Side-chain changes in a minibinder modelled against the sigma factor SigM

Target, RNA polymerase sigma factor SigM from Bacillota: MDNYIEVYGRRLYGLCMNLCRERNEADDLYQETWLKALQHFDQYDQSLDFEPWITRICINTYKDVCRRKKRSPFFDFFQSSEEKDAIMERTPGRERNYVELKDAVDRLDEKLRMTVILFYFNGLDQKQTAETLNVPLGTVKSRLSTARKLLKEMMMDAEKF

Starting binder, 80 residues: SDELEKEYIKKRDKKEKKFFKKVKKLFKNFKKKLKKAGDDEEEKEEAIKEFRKALRFLHKRHNEDLLYLFIEYIKKLASD

Computed backbone of the complex, before any changes:
Amino acid sequence: MDNYIEVYGRRLYGLCMNLCRERNEADDLYQETWLKALQHFDQYDQSLDFEPWITRICINTYKDVCRRKKRSPFFDFFQSSEEKDAIMERTPGRERNYVELKDAVDRLDEKLRMTVILFYFNGLDQKQTAETLNVPLGTVKSRLSTARKLLKEMMMDAEKF
Amino acid sequence: SDELEKEYIKKRDKKEKKFFKKVKKLFKNFKKKLKKAGDDEEEKEEAIKEFRKALRFLHKRHNEDLLYLFIEYIKKLASD
């Protein structure tokens, strides 16, 4: 188990930080994910990759936390729209593109956003992403295609201003 | 379009390799501090606090790097 934590713990913690707005929430999600993994380890099919399995537990745990708090499972990286607007005013150019892309990703629906995070940011390939989300590979491909189209449109509209 | 995605993934994987190298070094330093602290619970708690802070910083920098790569990728797709 210590080897699993050392090998997979770094990427899992990064995912928790991408899912949660605050460090305390990310720490809690990380700890809860490992606790659930330990409780259900006898149900883990060891012929399958461990990383999709633990990542699925993390995503499901995150969704449960959001449901209990009656929040959207997709949080803006910024804590308020006032904070986001202030940053947009103070950081033209490079930092503004950063804020605009985060806003665009935040506006994707849950299924598209999760697929983008796993594939583009969390280092999974399409097969691993499909296994993690428990969907066919073709579904991952179509979601990524749809997400790219939407992100292109959102970024093109933002650049006009 | 497939070539643009392959280019993004190649750059991302290069960044990720550098990130994991930094995290591995951070783990080594953390293990050394825990060994030096021995049974001193206050020194252990300080070492854990420093490690968590440094790890969050590395993840934040890595996520920022990836987001800028992804912005470049999406912009190239838009001008295709």
């Amino acid at each position: 188990m210590d080897n699993y934590i050392e090998v997979y713990g770094r990427r899992l913690y990064g995912l928790c930080m991408n899912l949660c707005r605050e460090r305390n929430e990310a720490d809690d999600l990380y700890q809860e994910t490992w606790l659930k993994a330990l409780q259900h380890f006898d149900q883990y099919d060891q012929s399958l990759d461990f990383e999709p399995w633990i990542t699925r537990i993390c995503i499901n745990t995150y969704k449960d936390v959001c449901r209990r708090k009656k929040r959207s499972p997709f949080f803006d990286f910024f804590q308020s729209s006032e904070e986001k607007d202030a940053i947009m005013e103070r950081t033209p150019g490079r930092e503004r593109n950063y804020v605009e892309l985060k806003d665009a990703v935040d506006r994707l629906d849950e299924k598209l956003r999760m697929t983008v995070i796993l594939f583009y940011f969390n280092g999974l390939d399409q097969k691993q992403t499909a296994e993690t989300l428990n969907v066919p590979l073709g579904t991952v491909k179509s979601r990524l295609s749809t997400a790219r189209k939407l992100l292109k449109e959102m970024m093109m509209d933002a650049e006009k201003f | 379009s497939d070539e643009l995605e392959k280019e993004y993934i190649k750059k991302r994987d290069k960044k990720e390799k550098k990130f994991f190298k930094k995290v591995k070094k951070l783990f080594k330093n953390f293990k050394k501090k825990l060994k030096k602290a021995g049974d001193d619970e206050e020194e252990k708690e300080e070492a854990i606090k420093e490690f968590r802070k440094a790890l969050r910083f590395l993840h934040k920098r890595h996520n920022e790097d990836l987001l800028y790569l992804f912005i470049e990728y999406i912009k190239k797709l838009a001008s295709d």

The site spanned several target helices. Binder helix 1 ran past the target's Arg10, Arg11, Phe119 and Tyr120. Binder helix 2 crossed the target's Tyr13, Met17 and Arg23, then followed a largely hydrophobic surface formed by Tyr98, Leu101, Phe121 and Leu151. All structures and binding outcomes here were computed, and none was tested by experiment. Each candidate was built on, and compared with, the current lead, initially the starting binder. Changes always refer to the binder.

1. L67F and Y73N altered helix 2, where Leu67 lay against target Tyr98, Leu101 and Phe121, and Tyr73 against target Tyr120 and Arg148. With both, the binder was predicted to hold the target less firmly. Phe67 added target Lys102 to its partners, but Asn73 only grazed its neighbours, and the helix's far end left target Met155 and Met156. Crowding at 67 or the missing ring at 73 could have been responsible.

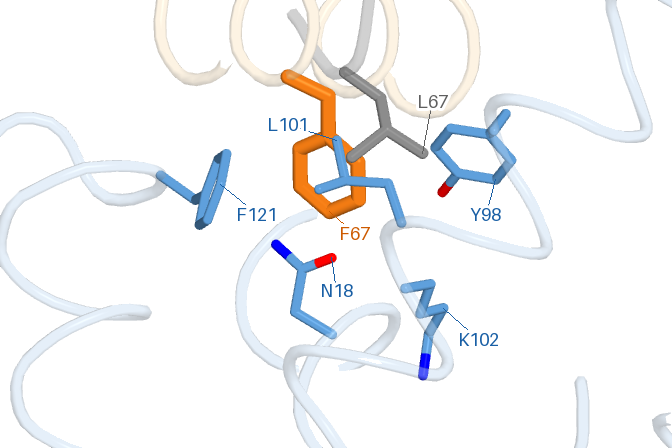
L67F beside target Tyr98, Leu101, Lys102 and Phe121, with the old side chain gray, the new one orange and target residues blue. Each close-up shows one of several predicted models, with close polar atoms joined by dashes; the text follows the consensus of the predictions, so the two can differ.

2. L67M alone replaced the same leucine, next to target Tyr98, Leu101 and Phe121. It produced essentially unaltered predicted binding, and the current lead stayed. Methionine met the same residues, suggesting that one medium-sized hydrophobic side chain could substitute for another.

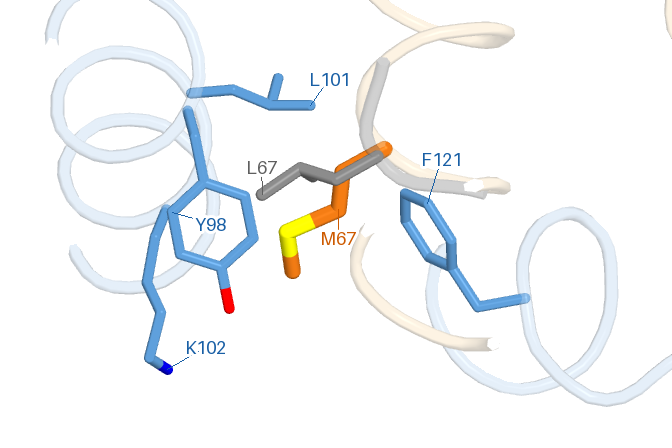
L67M with target Tyr98, Leu101, Lys102 and Phe121.

3. L67T put a small polar residue in place of that leucine and its hydrophobic contacts. Given this change, the binder was expected to bind better, and it became the current lead. Thr67 still touched target Tyr98, and both it and binder Asn63 hydrogen-bonded to target Lys102. A short, hydroxyl-bearing side chain probably suited this polar edge of the hydrophobic surface.

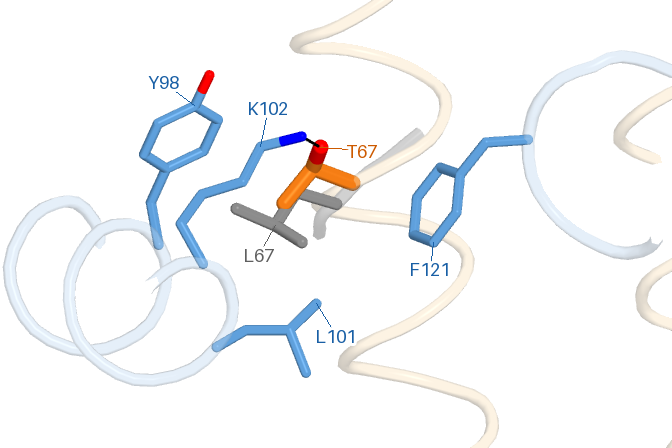
L67T with target Tyr98, Leu101, Lys102 and Phe121.

4. I9W enlarged a helix 1 residue that rested on target Phe119. With it, the modelled binder held the target far less firmly. Trp9 still reached Phe119, but binder Glu5 lost target Phe119, Tyr120 and Arg148. The bulky indole may have pushed this end of the helix out of place.

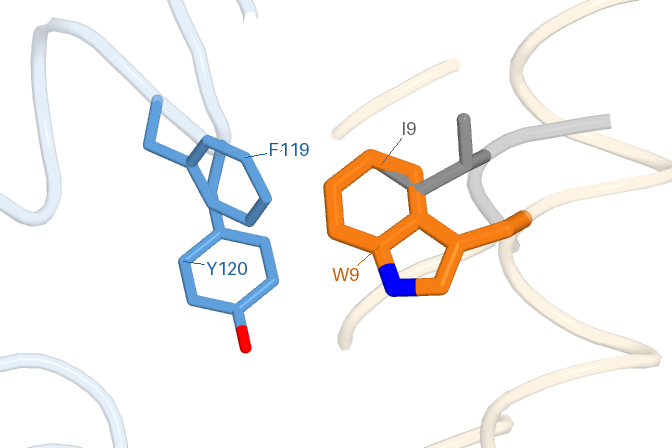
I9W with target Phe119 and Tyr120.

5. F20E and R56Y came together. Phe20 had lain along target Arg10 and Arg11; Arg56 had touched target Tyr13, paired with Asp27 and sat near the like-charged Arg23. Given both, the binder was predicted to bind much as before, and neither was kept. Glu20 retained only Arg10, while Tyr56 settled against target Met17 and Arg23. Relief of repulsion may have offset the lost contacts.

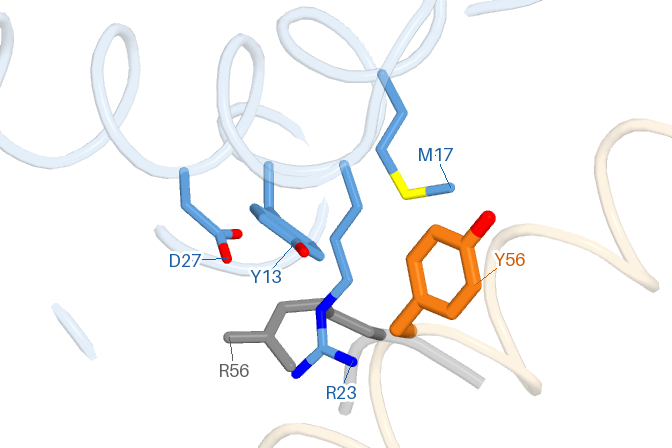
R56Y with target Tyr13, Met17, Arg23 and Asp27.

6. R12F, E16D and F27I altered helix 1. Arg12 had hydrogen-bonded to the backbone of target Phe119, Glu16 had paired with target Arg11, and Phe27 had touched target Ile5 and Glu6. The modelled binder held the target about as firmly, so the current lead stood. Phe12 traded the hydrogen bond for contact with target Phe121, Ile27 kept only Glu6, and Asp16 preserved the salt bridge, apparently tolerating the shorter reach.

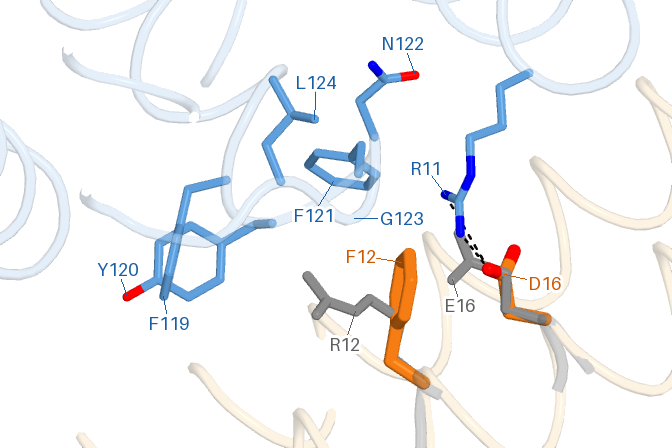
R12F and E16D with target Arg11 and Phe119 through Leu124.

7. K60D and L77A replaced a lysine that brushed target Met17 and a leucine set against target Arg148 and Lys152. They produced far weaker predicted binding. Asp60 gained a salt bridge with target Arg23, whereas Ala77 scarcely reached Lys152. Losing leucine's cover over those long side chains was a plausible cause, although neither change was isolated.

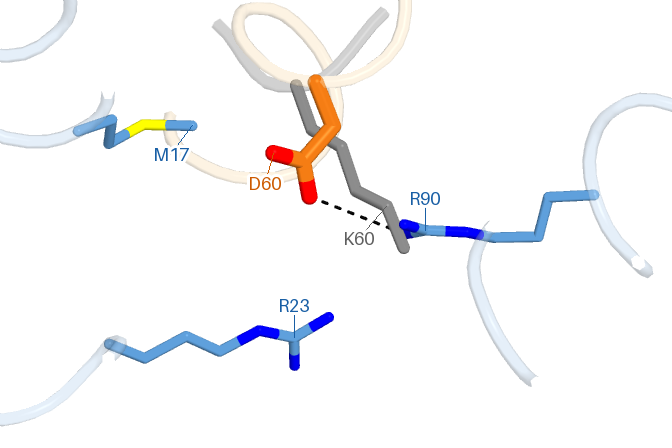
K60D with target Met17, Arg23 and Arg90.

8. F27R and R56K replaced the phenylalanine beside target Ile5 and Glu6 and the arginine among target Tyr13, Arg23 and Asp27. This binder was expected to bind better and became the current lead. Arg27 lay against Glu6, while Lys56 kept Tyr13 and the Asp27 salt bridge without approaching Arg23 closely. A better charge match at either position could have explained the gain.

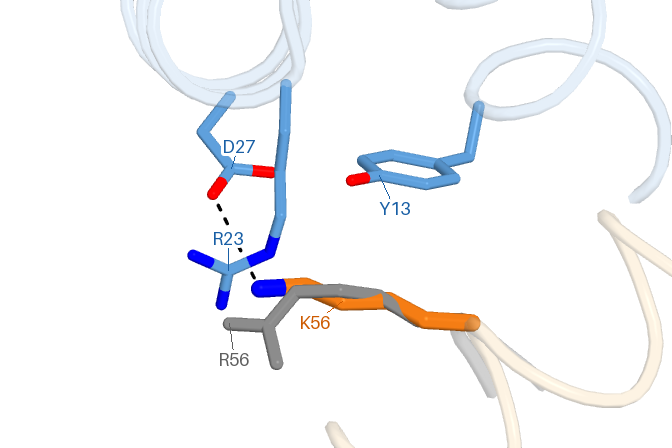
R56K with target Tyr13, Arg23 and Asp27.

9. R12F, K56Y and H59F introduced aromatic rings. Arg12 had bonded to the target backbone at Phe119 and His59 at Gly14; Lys56 had paired with target Asp27 and, like His59, touched target Tyr13. The binder was predicted to hold the target just as firmly, and the changes were dropped. Phe12 met target Phe121, Tyr56 met Met17 and Arg23, and Phe59 covered Tyr13, Gly14 and Met17. The added packing perhaps only repaid the lost polar bonds.

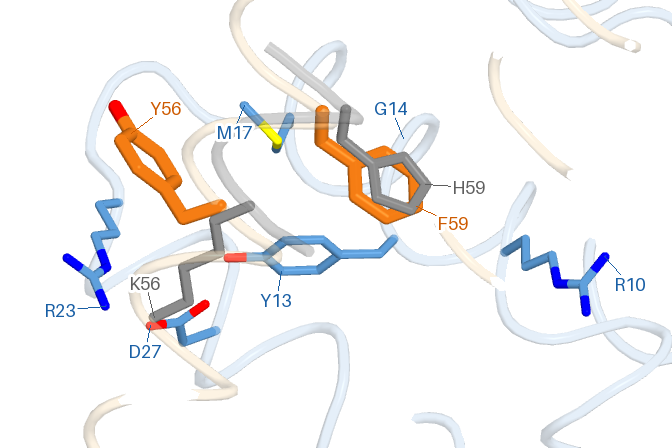
H59F and K56Y with target Arg10, Tyr13, Gly14, Met17, Arg23 and Asp27.

10. E16Q neutralised the glutamate paired with target Arg11. This produced far weaker computed binding. Gln16 made only glancing contacts, and on helix 2, binder Lys56 and His59 lost their bonds to target Asp27 and Gly14. Since glutamine has nearly glutamate's shape, the negative charge appeared to anchor the binder.

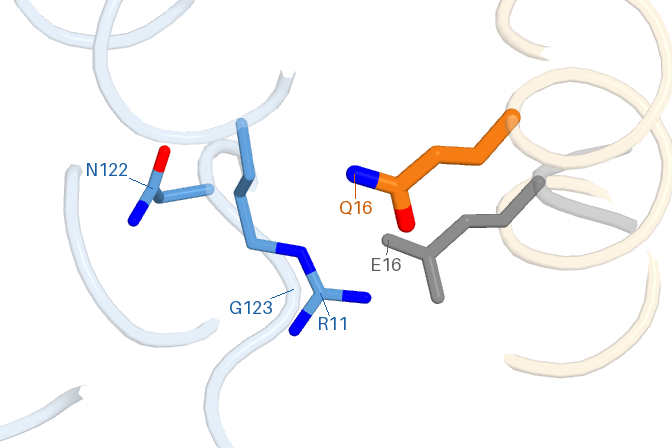
E16Q with target Arg11, Asn122 and Gly123.

11. K31H replaced a helix 1 lysine that, in the current lead, only skimmed target Glu6. The binder was expected to bind no differently, and the change was not retained. His31 found no lasting partner, consistent with a peripheral position.

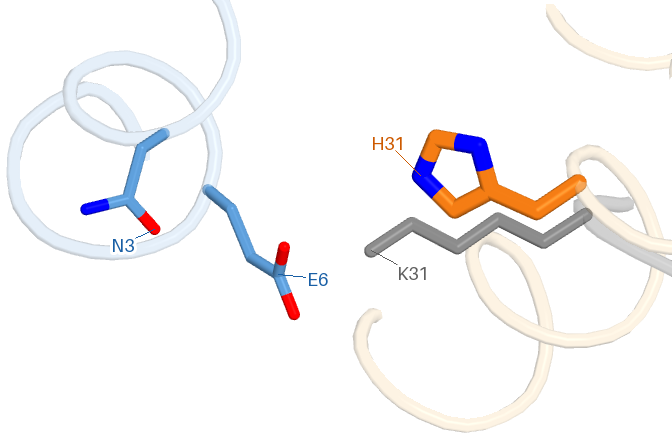
K31H with target Asn3 and Glu6.

12. F20M, K60L and I71K were combined. Phe20 had touched target Arg10 and Arg11, Lys60 had grazed target Met17, and Ile71 had rested on target Asn97 and Leu101. The modelled binder held the target much less firmly. Met20 lost Arg11, Leu60 met Met17 and Arg23, and Lys71 turned to target Met155. Taking a hydrophobic partner from Leu101 may have been costly, but the other changes could have contributed.

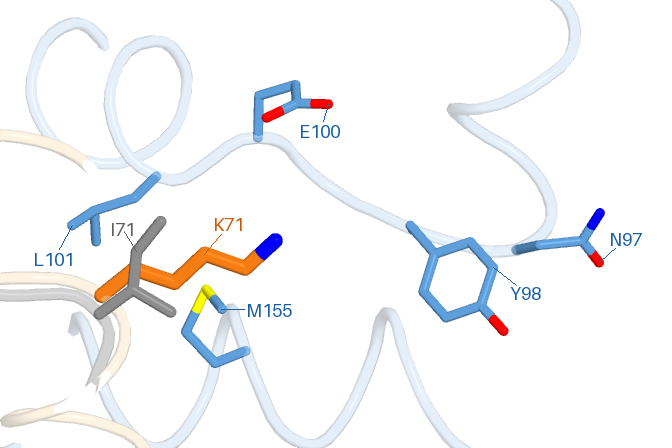
I71K with target Asn97, Tyr98, Glu100, Leu101 and Met155.

13. K56T, N63R and A78V altered helix 2. Lys56 had engaged target Tyr13 and Asp27, Asn63 had hydrogen-bonded to target Asn18 and Lys102, and Ala78 had touched target Met156. Together they produced weaker predicted binding. Thr56 reached only target Arg23, Arg63 bonded to the backbone of target Met17, and Val78 added target Lys152 and Met155. The extra packing seemingly did not compensate for the disrupted polar contacts.

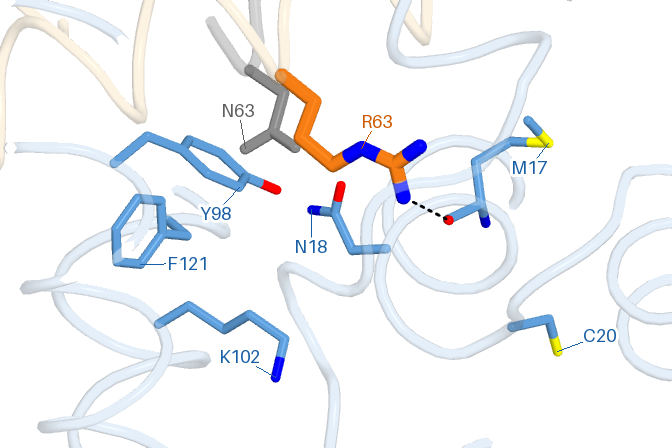
N63R with target Met17, Asn18, Cys20, Tyr98, Lys102 and Phe121.

14. E5G removed a side chain that touched target Phe119, hydrogen-bonded to Tyr120 and paired with Arg148. The binder was expected to bind about as well, and the current lead was unchanged. Gly5 made no persistent contact, so those interactions appeared dispensable, and their loss alone probably did not explain the I9W result.

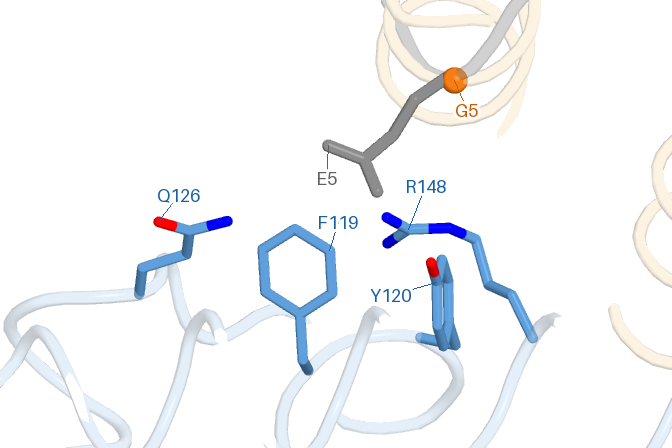
E5G with target Phe119, Tyr120, Gln126 and Arg148.

15. E16N, Y68A and F70Y replaced the partner of target Arg11, a tyrosine against target Arg94 and Tyr98, and a phenylalanine nestled among target Leu101, Tyr120, Phe121 and Leu151. The binder was predicted to hold the target far less firmly. It could not be placed reliably, so no new contacts could be read. By analogy with E16Q, the lost charge may have sufficed; removing a ring or burying a hydroxyl could have added to the cost.

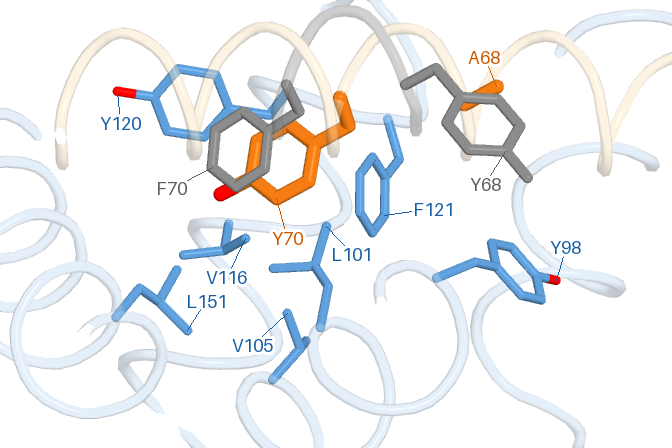
F70Y and Y68A with target Tyr98, Leu101, Val105, Val116, Tyr120, Phe121 and Leu151.

16. E16D, K56Y and H59T changed the partners of target Arg11, Asp27 and Gly14, respectively; Lys56 and His59 had also touched target Tyr13. With them, the modelled binder held the target more firmly and became the current lead. Asp16 kept the salt bridge, Tyr56 spanned target Tyr13, Met17 and Arg23, and Thr59 touched Tyr13 and Met17. Binder Asn63 exchanged target Asn18 and Lys102 for the Gly14 backbone. A small residue at 59 may have let the tyrosine seat better, though no candidate isolated this.

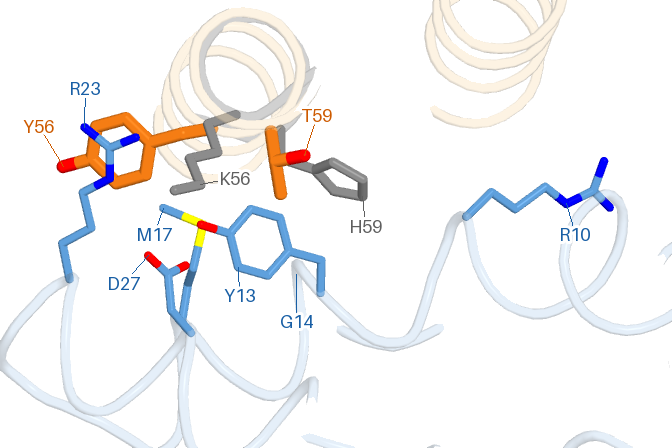
H59T and K56Y with target Arg10, Tyr13, Gly14, Met17, Arg23 and Asp27.

17. E5P, Y73T and L77I replaced residues around target Tyr120 and Arg148: Glu5 had engaged both, Tyr73 the former, and Leu77 the latter along with Lys152. They produced far weaker predicted binding. Pro5 and Thr73 lost steady contact, and Ile77 hardly reached Arg148. Because glycine was tolerated at 5, the likelier causes were poorer packing at 73 and 77 or helix distortion by proline.

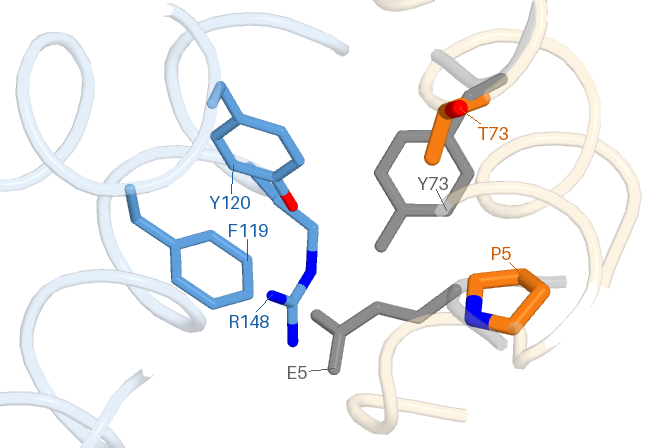
E5P and Y73T with target Phe119, Tyr120 and Arg148.

Candidate 16 was the best overall, carrying E16D, F27R, R56Y, H59T and L67T. Its interface was modelled with confidence, and its predicted binding was far better than the starting binder's.

Final binder: SDELEKEYIKKRDKKDKKFFKKVKKLRKNFKKKLKKAGDDEEEKEEAIKEFRKALYFLTKRHNEDLTYLFIEYIKKLASD

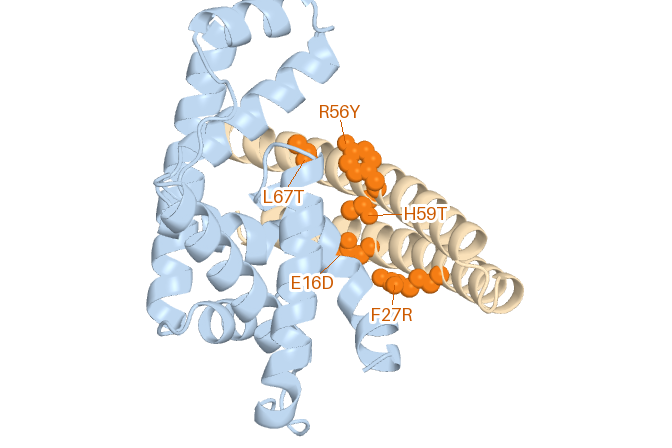
The final complex, with the target pale blue, the binder pale orange and side chains differing from the start as orange spheres.

On helix 1, the predictions favored an acid at 16, either aspartate or glutamate, facing target Arg11, and isoleucine over tryptophan at 9, beside target Phe119. Positions 5 and 31 appeared to contribute little.

On helix 2, they favored threonine at 67, by target Tyr98, although its hydrogen bond to Lys102 did not persist in the final model. Tyrosine at 56 with threonine at 59 suited target Tyr13 and Met17, and arginine at 27 on helix 1 suited target Glu6, each only as part of a combination. Binder Tyr68, Phe70, Ile71, Tyr73 and Leu77 covered the target surface from Tyr98 and Leu101 to Tyr120, Arg148 and Lys152. Every candidate altering one of them had weaker predicted binding, though always alongside other changes. The predictions thus favored keeping these aromatic and aliphatic side chains, and disfavored shrinking them, making them more polar, or removing the charge at 16.